Biochemist: The target is a putative anti-sigma factor antagonist from Gordonia: MSLNASTSHTPFSTTTATAGVPRPTEPRPFTTSFCVQRFSGDIDMQTAADFALALDRVLGTSPEGVVLDLSQVGFFGSSGLSLLATFAADAGRHGIPVGVVGPRTVTRPIEACHLHTDLDIFETVDQAGSALADRLAG

The starting minibinder is: MSPINQWYVEGLQRQAKEDPADFREAVLDMLEGMKGKKSPADQELREVLKSWIKEYPEVFPDLNN

Modelled complex:
């Protein structure tokens, strides 16, 4: 099962977030540039390369913060977790906060493997955007 | 077992003691989500998860009797 893309072979959207109550699909200009990136389908060994490329593209935009919306991901395997760990470490080296939104099938392995020390888990993209905006403003 | 699978397995297995109900859900959800995954690494992980059903009978009483 390949990773589903929603636009021009990218399931990803980048959105500039603003302070306050951000919406993931709308621009939010306030001295910060957030990227909200959505994924769907399965993240497994067959799709790992596509996942890695998408994560690299997000960092290539030099965002001030990132929200990874995995709420529509059906399977999140060990290869996905490994790539996420690498992404979180790389973002951390550049001072870029990372939030993750997703079902228990995504968040459970993140917590079990202690990745939540390098990224934050939220229930909604709106909560993630607000929390990251507050962190950058403070 | 691959280092990535080992790290993943060790993380999940710690939950068997800390939160048995969540561990049960994790194992069953993962086994369902792995249906049709054919890579050797996926098959290796699947077999570990299945072995936990027998190793933790108190968590899976309905599957061992």
């Amino acid at each position: 099962m390949s990773l589903n893309a929603s636009t021009s072979h990218t399931p990803f959207s980048t959105t500039t977030a603003t302070a306050g109550v951000p919406r993931p699909t709308e621009p939010r200009p306030f001295t910060t540039s957030f990227c909200v990136q959505r994924f769907s389908g399965d993240i497994d060994m067959q799709t790992a390369a596509d996942f890695a490329l998408a994560l690299d593209r997000v960092l290539g935009t030099s965002p001030e913060g990132v929200v990874l919306d995995l709420s529509q991901v059906g399977f999140f395997g060990s290869s996905g977790l490994s790539l996420l760990a690498t992404f979180a470490a790389d973002a951390g080296r550049h001072g870029i906060p990372v939030g993750v939104v997703g079902p228990r099938t995504v968040t459970r392995p993140i917590e079990a493997c202690h990745l939540h020390t390098d990224l934050d888990i939220f229930e909604t993209v709106d909560q993630a955007g607000s929390a990251l905006a507050d962190r950058l403003a403070g | 077992m691959s280092p990535i699978n080992q790290w993943y397995v060790e993380g999940l297995q710690r939950q068997a003691k800390e939160d048995p109900a969540d561990f049960r859900e994790a194992v069953l959800d993962m086994l369902e989500g792995m249906k049709g995954k054919k890579s050797p690494a996926d098959q290796e992980l699947r077999e570990v998860l299945k072995s936990w059903i027998k190793e933790y009978p108190e968590v899976f009483p309905d599957l061992n009797n």

Structural biologist: Every structure and binding outcome here is computed, not measured.

Biochemist: What happens with Gln15→Tyr and Lys37→Trp? Binder Gln15, in helix 1, grazes target Arg108, while Lys37, in a loop, forms salt bridges with target Asp42 and Asp44 and lies against Phe75.

Structural biologist: The pair is predicted to impair binding, and no reliable pose emerges. Losing the lysine's charge may matter, but the mutations' effects can't be separated.

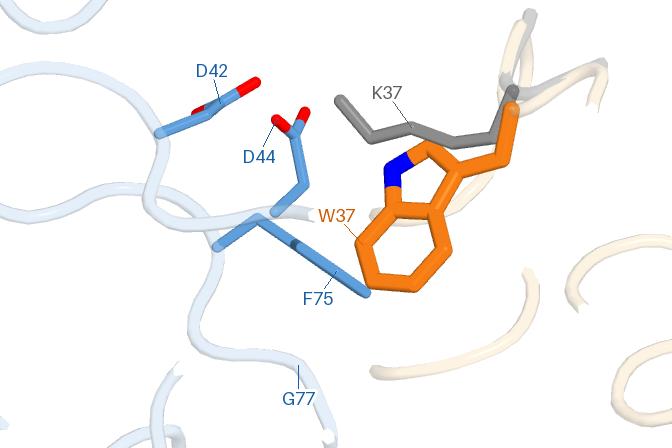
Binder Lys37→Trp, overlaid on the earlier pose near target Asp42, Asp44 and Phe75, with the old side chain gray, the new orange and target residues blue. Only one of the repeated predictions is pictured each time, with dashes for its possible hydrogen bonds; the discussion ignores those that don't recur across predictions.

Biochemist: And Met30→Phe with Met34→Thr, in helix 2? Met30 only brushes target Phe75, whereas Met34 rests against it.

Structural biologist: Predicted affinity is about the same, so the starting design remains the incumbent. Both new side chains meet Phe75, and a gain at one position could be masking a loss at the other.

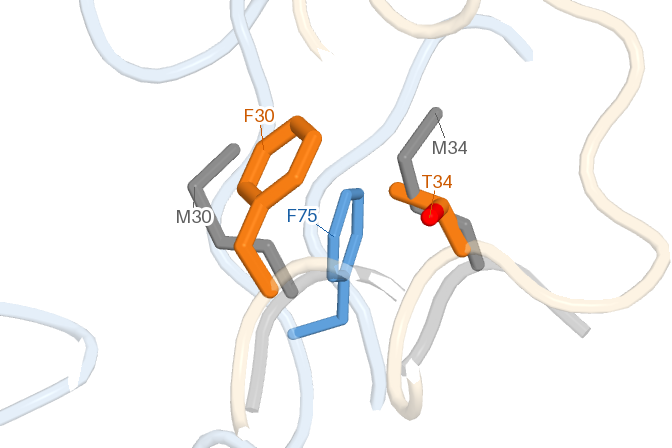
Binder Met30→Phe and Met34→Thr beside target Phe75.

Biochemist: What about Asp22→Tyr and Glu25→Tyr, also in helix 2? Asp22 forms salt bridges with target Arg104 and Arg108, and Glu25 skims Arg108.

Structural biologist: This design scores below the incumbent and has no dependable pose. Trading both acids for bulky rings probably suits this positively charged patch poorly.

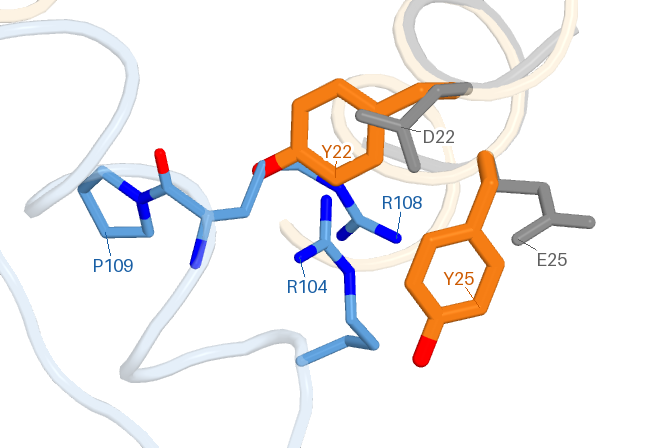
Binder Asp22→Tyr and Glu25→Tyr, overlaid on the earlier pose near target Arg104 and Arg108.

Biochemist: Arg14 in helix 1 hydrogen-bonds to the backbone of target Ala112. How does Arg14→Ala fare?

Structural biologist: It scores level with the incumbent. Alanine makes no lasting contact, so that hydrogen bond appears dispensable.

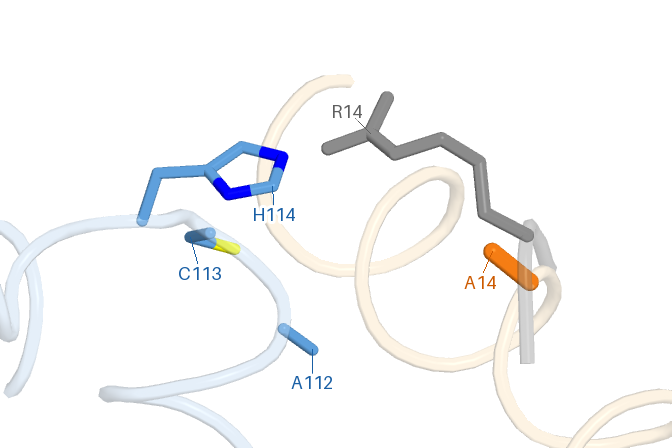
Binder Arg14→Ala near target Ala112, Cys113 and His114.

Biochemist: Does Asp22→Gln matter, given the aspartate's salt bridges to target Arg104 and Arg108?

Structural biologist: Predicted binding hardly changes. Glutamine hydrogen-bonds to the same arginines, suggesting that a neutral polar group can stand in for the charge.

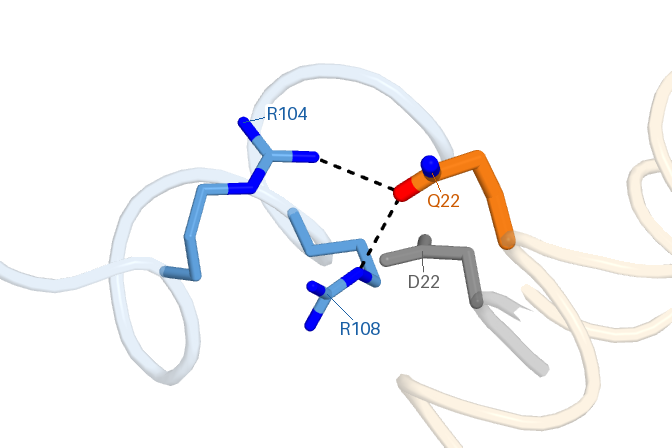
Binder Asp22→Gln with target Arg104 and Arg108.

Biochemist: How about Met30→Leu, where methionine just reaches target Phe75?

Structural biologist: It is predicted to improve binding, and this design becomes the incumbent. Leucine settles against Phe75, and binder Trp7 gains contact with target Ser82. A branched, less flexible hydrophobic side chain plausibly fits the ring better.

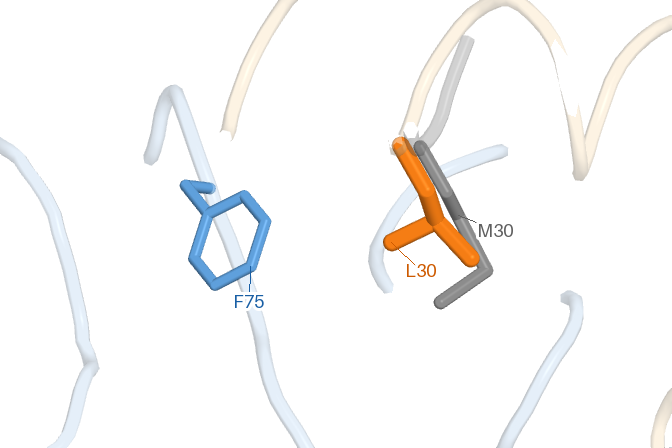
Binder Met30→Leu beside target Phe75.

Biochemist: Binder Gln15 now brushes target Ala112. What does Gln15→Glu do?

Structural biologist: It is expected neither to help nor to hurt. Glutamate finds no consistent partner, as fits a position at the interface's edge.

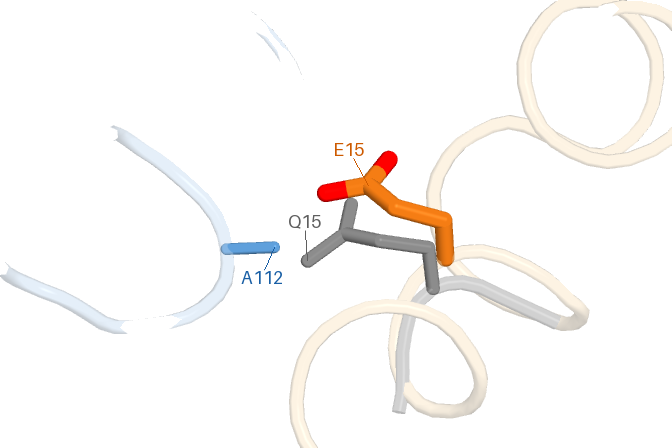
Binder Gln15→Glu near target Ala112.

Biochemist: And Asp29→Glu in helix 2, where aspartate forms a salt bridge with target Arg108?

Structural biologist: The two designs score alike, so the incumbent stays. Glutamate keeps the bridge, and its extra length apparently adds little.

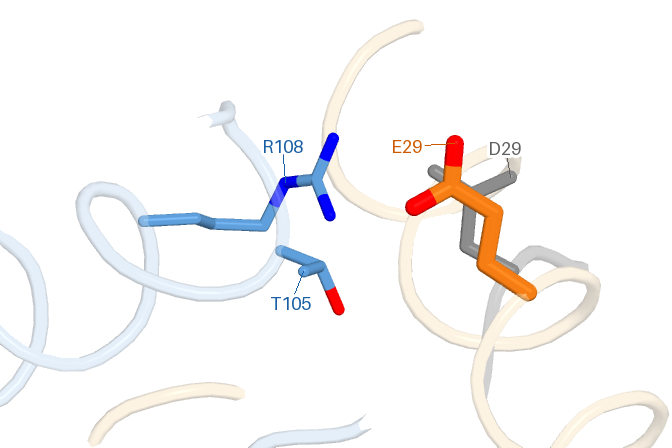
Binder Asp29→Glu with target Thr105 and Arg108.

Biochemist: The binder's own Asp42, in helix 3, makes glancing contact with target Met45. What comes of Asp42→Gln?

Structural biologist: Predicted affinity is far lower, and the pose becomes uncertain. So faint a contact doesn't explain so large a loss.

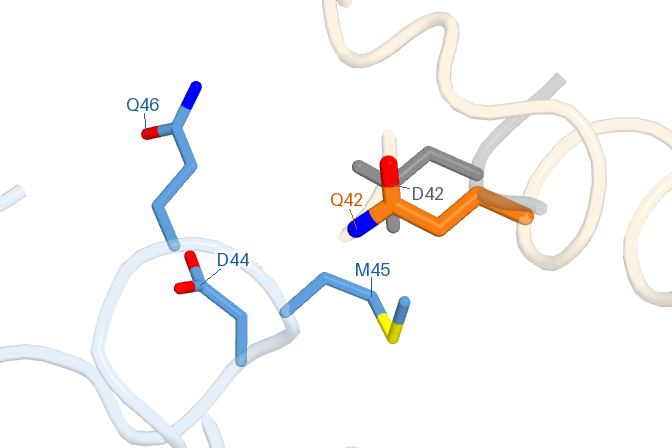
Binder Asp42→Gln near target Asp44, Met45 and Gln46.

Biochemist: What about Lys37→Glu, reversing the charge that pairs with target Asp42 and Asp44?

Structural biologist: That is expected to hurt. Glutamate holds no stable contact, so the salt bridges and the packing against target Phe75 disappear. The acidic target loop likely repels it.

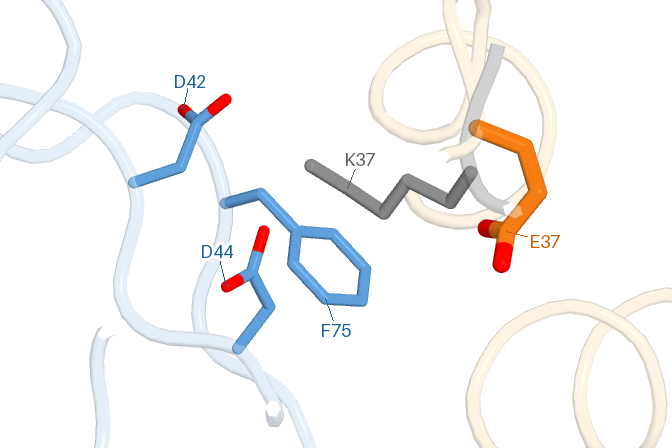
Binder Lys37→Glu near target Asp42, Asp44 and Phe75.

Biochemist: And binder Asp42→Phe, replacing the aspartate that grazes target Met45?

Structural biologist: The design is predicted to bind more weakly, although the ring lies against target Asp44 and Phe75. With both replacements unfavorable, aspartate may help shape the binder itself, but the contacts can't settle that.

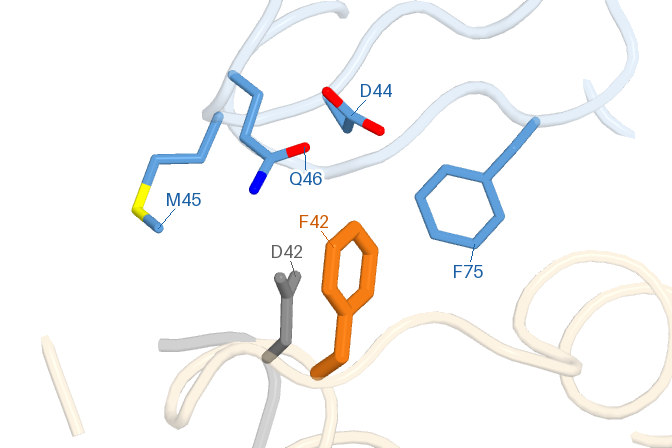
Binder Asp42→Phe among target Asp44, Met45, Gln46 and Phe75.

Biochemist: Binder Leu30 sits against target Phe75. How does Leu30→Glu compare?

Structural biologist: It scores far below the incumbent, with no trustworthy pose. Methionine, leucine and phenylalanine all offer a nonpolar surface here, whereas burying a charge against the ring is probably costly.

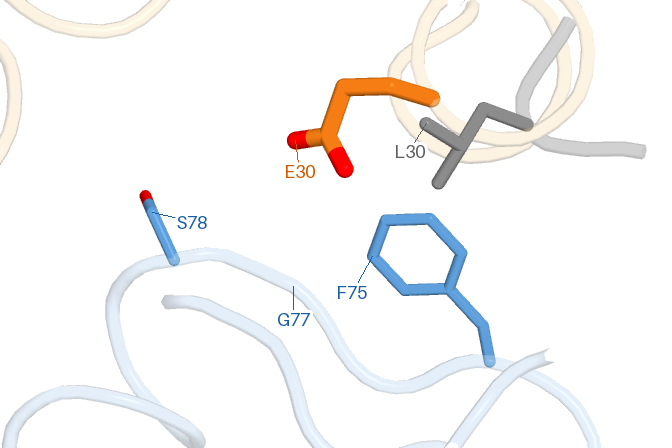
Binder Leu30→Glu near target Phe75, Gly77 and Ser78.

Biochemist: What does Ala26→Gly do? That alanine in helix 2 presses against target Arg108.

Structural biologist: Predicted affinity is much higher, making this design the incumbent. Glycine scarcely contacts Arg108, but the arginine now hydrogen-bonds to binder Asp22's backbone, and binder Leu12 packs against target Arg108 and Pro109. Binder Asp29 loses its salt bridge. Glycine usually destabilizes helices, yet removing the methyl may give Arg108 room to settle.

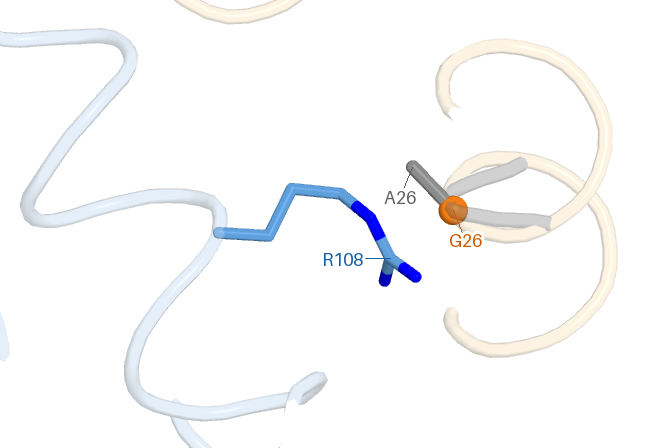
Binder Ala26→Gly beside target Arg108.

Biochemist: Trp7 in helix 1 nestles against target Leu81, Ser82, Cys113 and Leu115. What about Trp7→Arg?

Structural biologist: The mutation is predicted to impair binding. Arginine contacts only Cys113, hydrogen-bonding to its backbone, and binder Tyr8 loses its hydrogen bond to target Phe76's backbone. This largely hydrophobic patch seems to favor a broad ring over a charged chain.

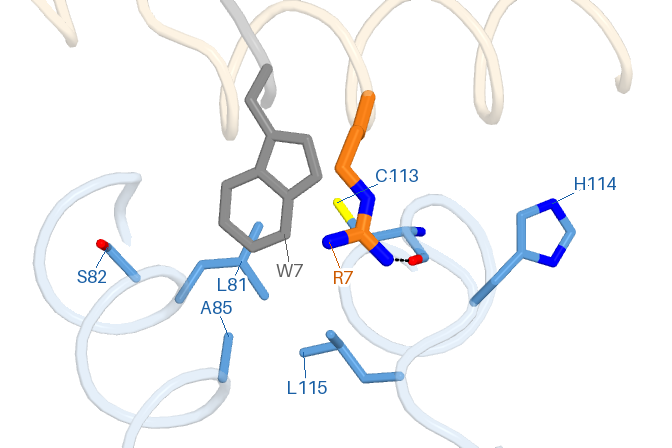
Binder Trp7→Arg near target Leu81, Ser82, Cys113 and Leu115.

Biochemist: And Arg14→Lys, where arginine hydrogen-bonds to target Ala112's backbone?

Structural biologist: Predicted affinity is essentially unchanged. Lysine loses that bond and merely skims target His114. Like alanine, it suggests this position contributes little.

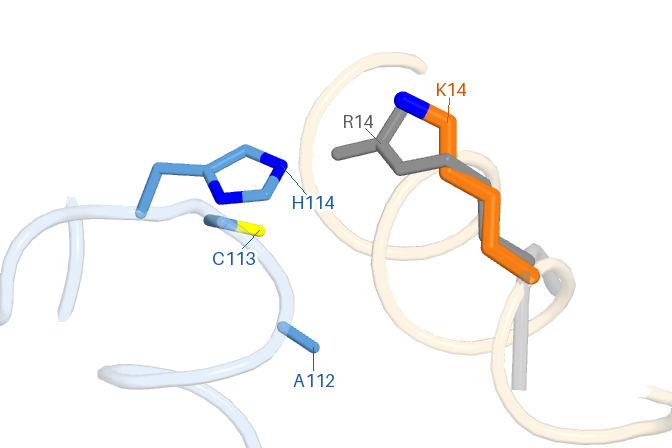
Binder Arg14→Lys near target Ala112, Cys113 and His114.

Biochemist: What about Asp29→Glu with Gly33→Gln, in helix 2? Asp29 now hydrogen-bonds to target Thr105, and Gly33 has only a trace of contact with Phe75.

Structural biologist: This design is predicted to bind more tightly and becomes the incumbent. Glu29 restores the salt bridge to target Arg108. Gln33 lies against target Phe75 and hydrogen-bonds to Thr105 and the backbone of Gly74, plausibly filling a gap. Asp29→Glu alone makes little difference with Ala26 present, but it may act differently alongside Gly26, so neither mutation gets sole credit.

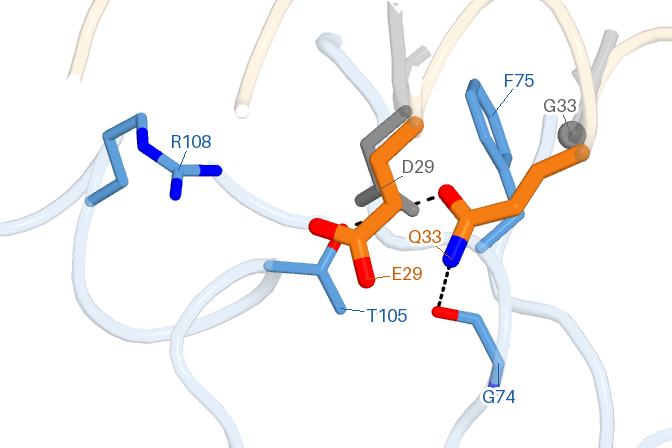
Binder Asp29→Glu and Gly33→Gln with target Gly74, Phe75, Thr105 and Arg108.

Biochemist: Leu12 in helix 1 leans on target Arg108 and Pro109. How does Leu12→Asp fare?

Structural biologist: It is expected to hurt badly, and no convincing pose results. Despite the nearby positive charge, this spot probably needs nonpolar cover for the proline and the arginine's hydrocarbon stem.

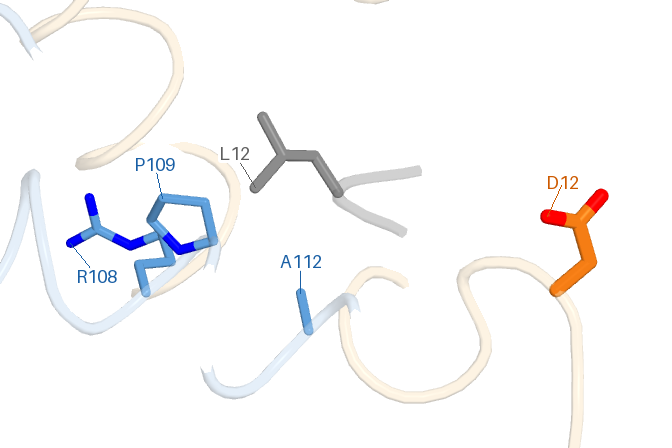
Binder Leu12→Asp, overlaid on the earlier pose near target Arg108, Pro109 and Ala112.

Biochemist: Which design is best overall?

Structural biologist: The one carrying Ala26→Gly, Asp29→Glu, Met30→Leu and Gly33→Gln, which scores far above the start and has a confidently predicted interface: MSPINQWYVEGLQRQAKEDPADFREGVLELLEQMKGKKSPADQELREVLKSWIKEYPEVFPDLNN

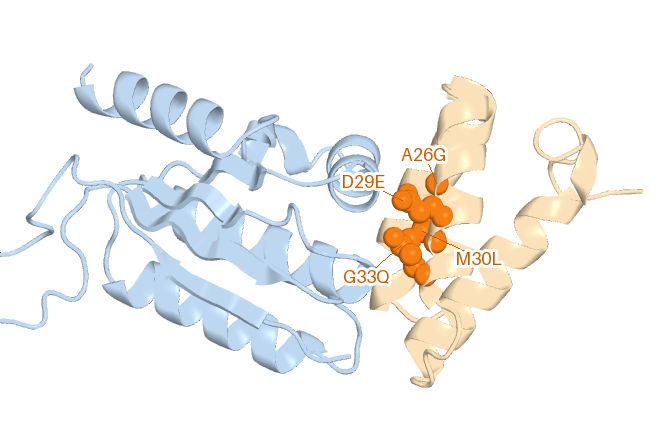
The whole final complex, with the target pale blue, the binder pale orange and side chains that differ from the start as orange spheres.

Biochemist: So what does this target want from a binder?

Structural biologist: The predictions favor nonpolar packing bordered by matching polar groups. In helix 1, they favor Trp7 against target Leu81 and Cys113, and Leu12 against Arg108 and Pro109. Binder Tyr8 hydrogen-bonds to target Phe76's backbone, and binder Ile4 and Asn5 meet target Ser78, though these three are never varied.

In helix 2, they favor leucine at 30 against target Phe75, which Met34 also covers, and glycine at 26 to make room for target Arg108. Position 22 suits aspartate or glutamine facing the target's arginines, and Glu29 and Gln33 are favored as a pair. Beyond that helix, binder Lys37 complements the target's acidic loop, and binder Asp42 is best kept, for unclear reasons. Position 14 is tolerant, and 15 accepts glutamate.

The predictions argue against arginine at 7, acids at 12, 30 or 37, and tyrosines at 22 and 25 together.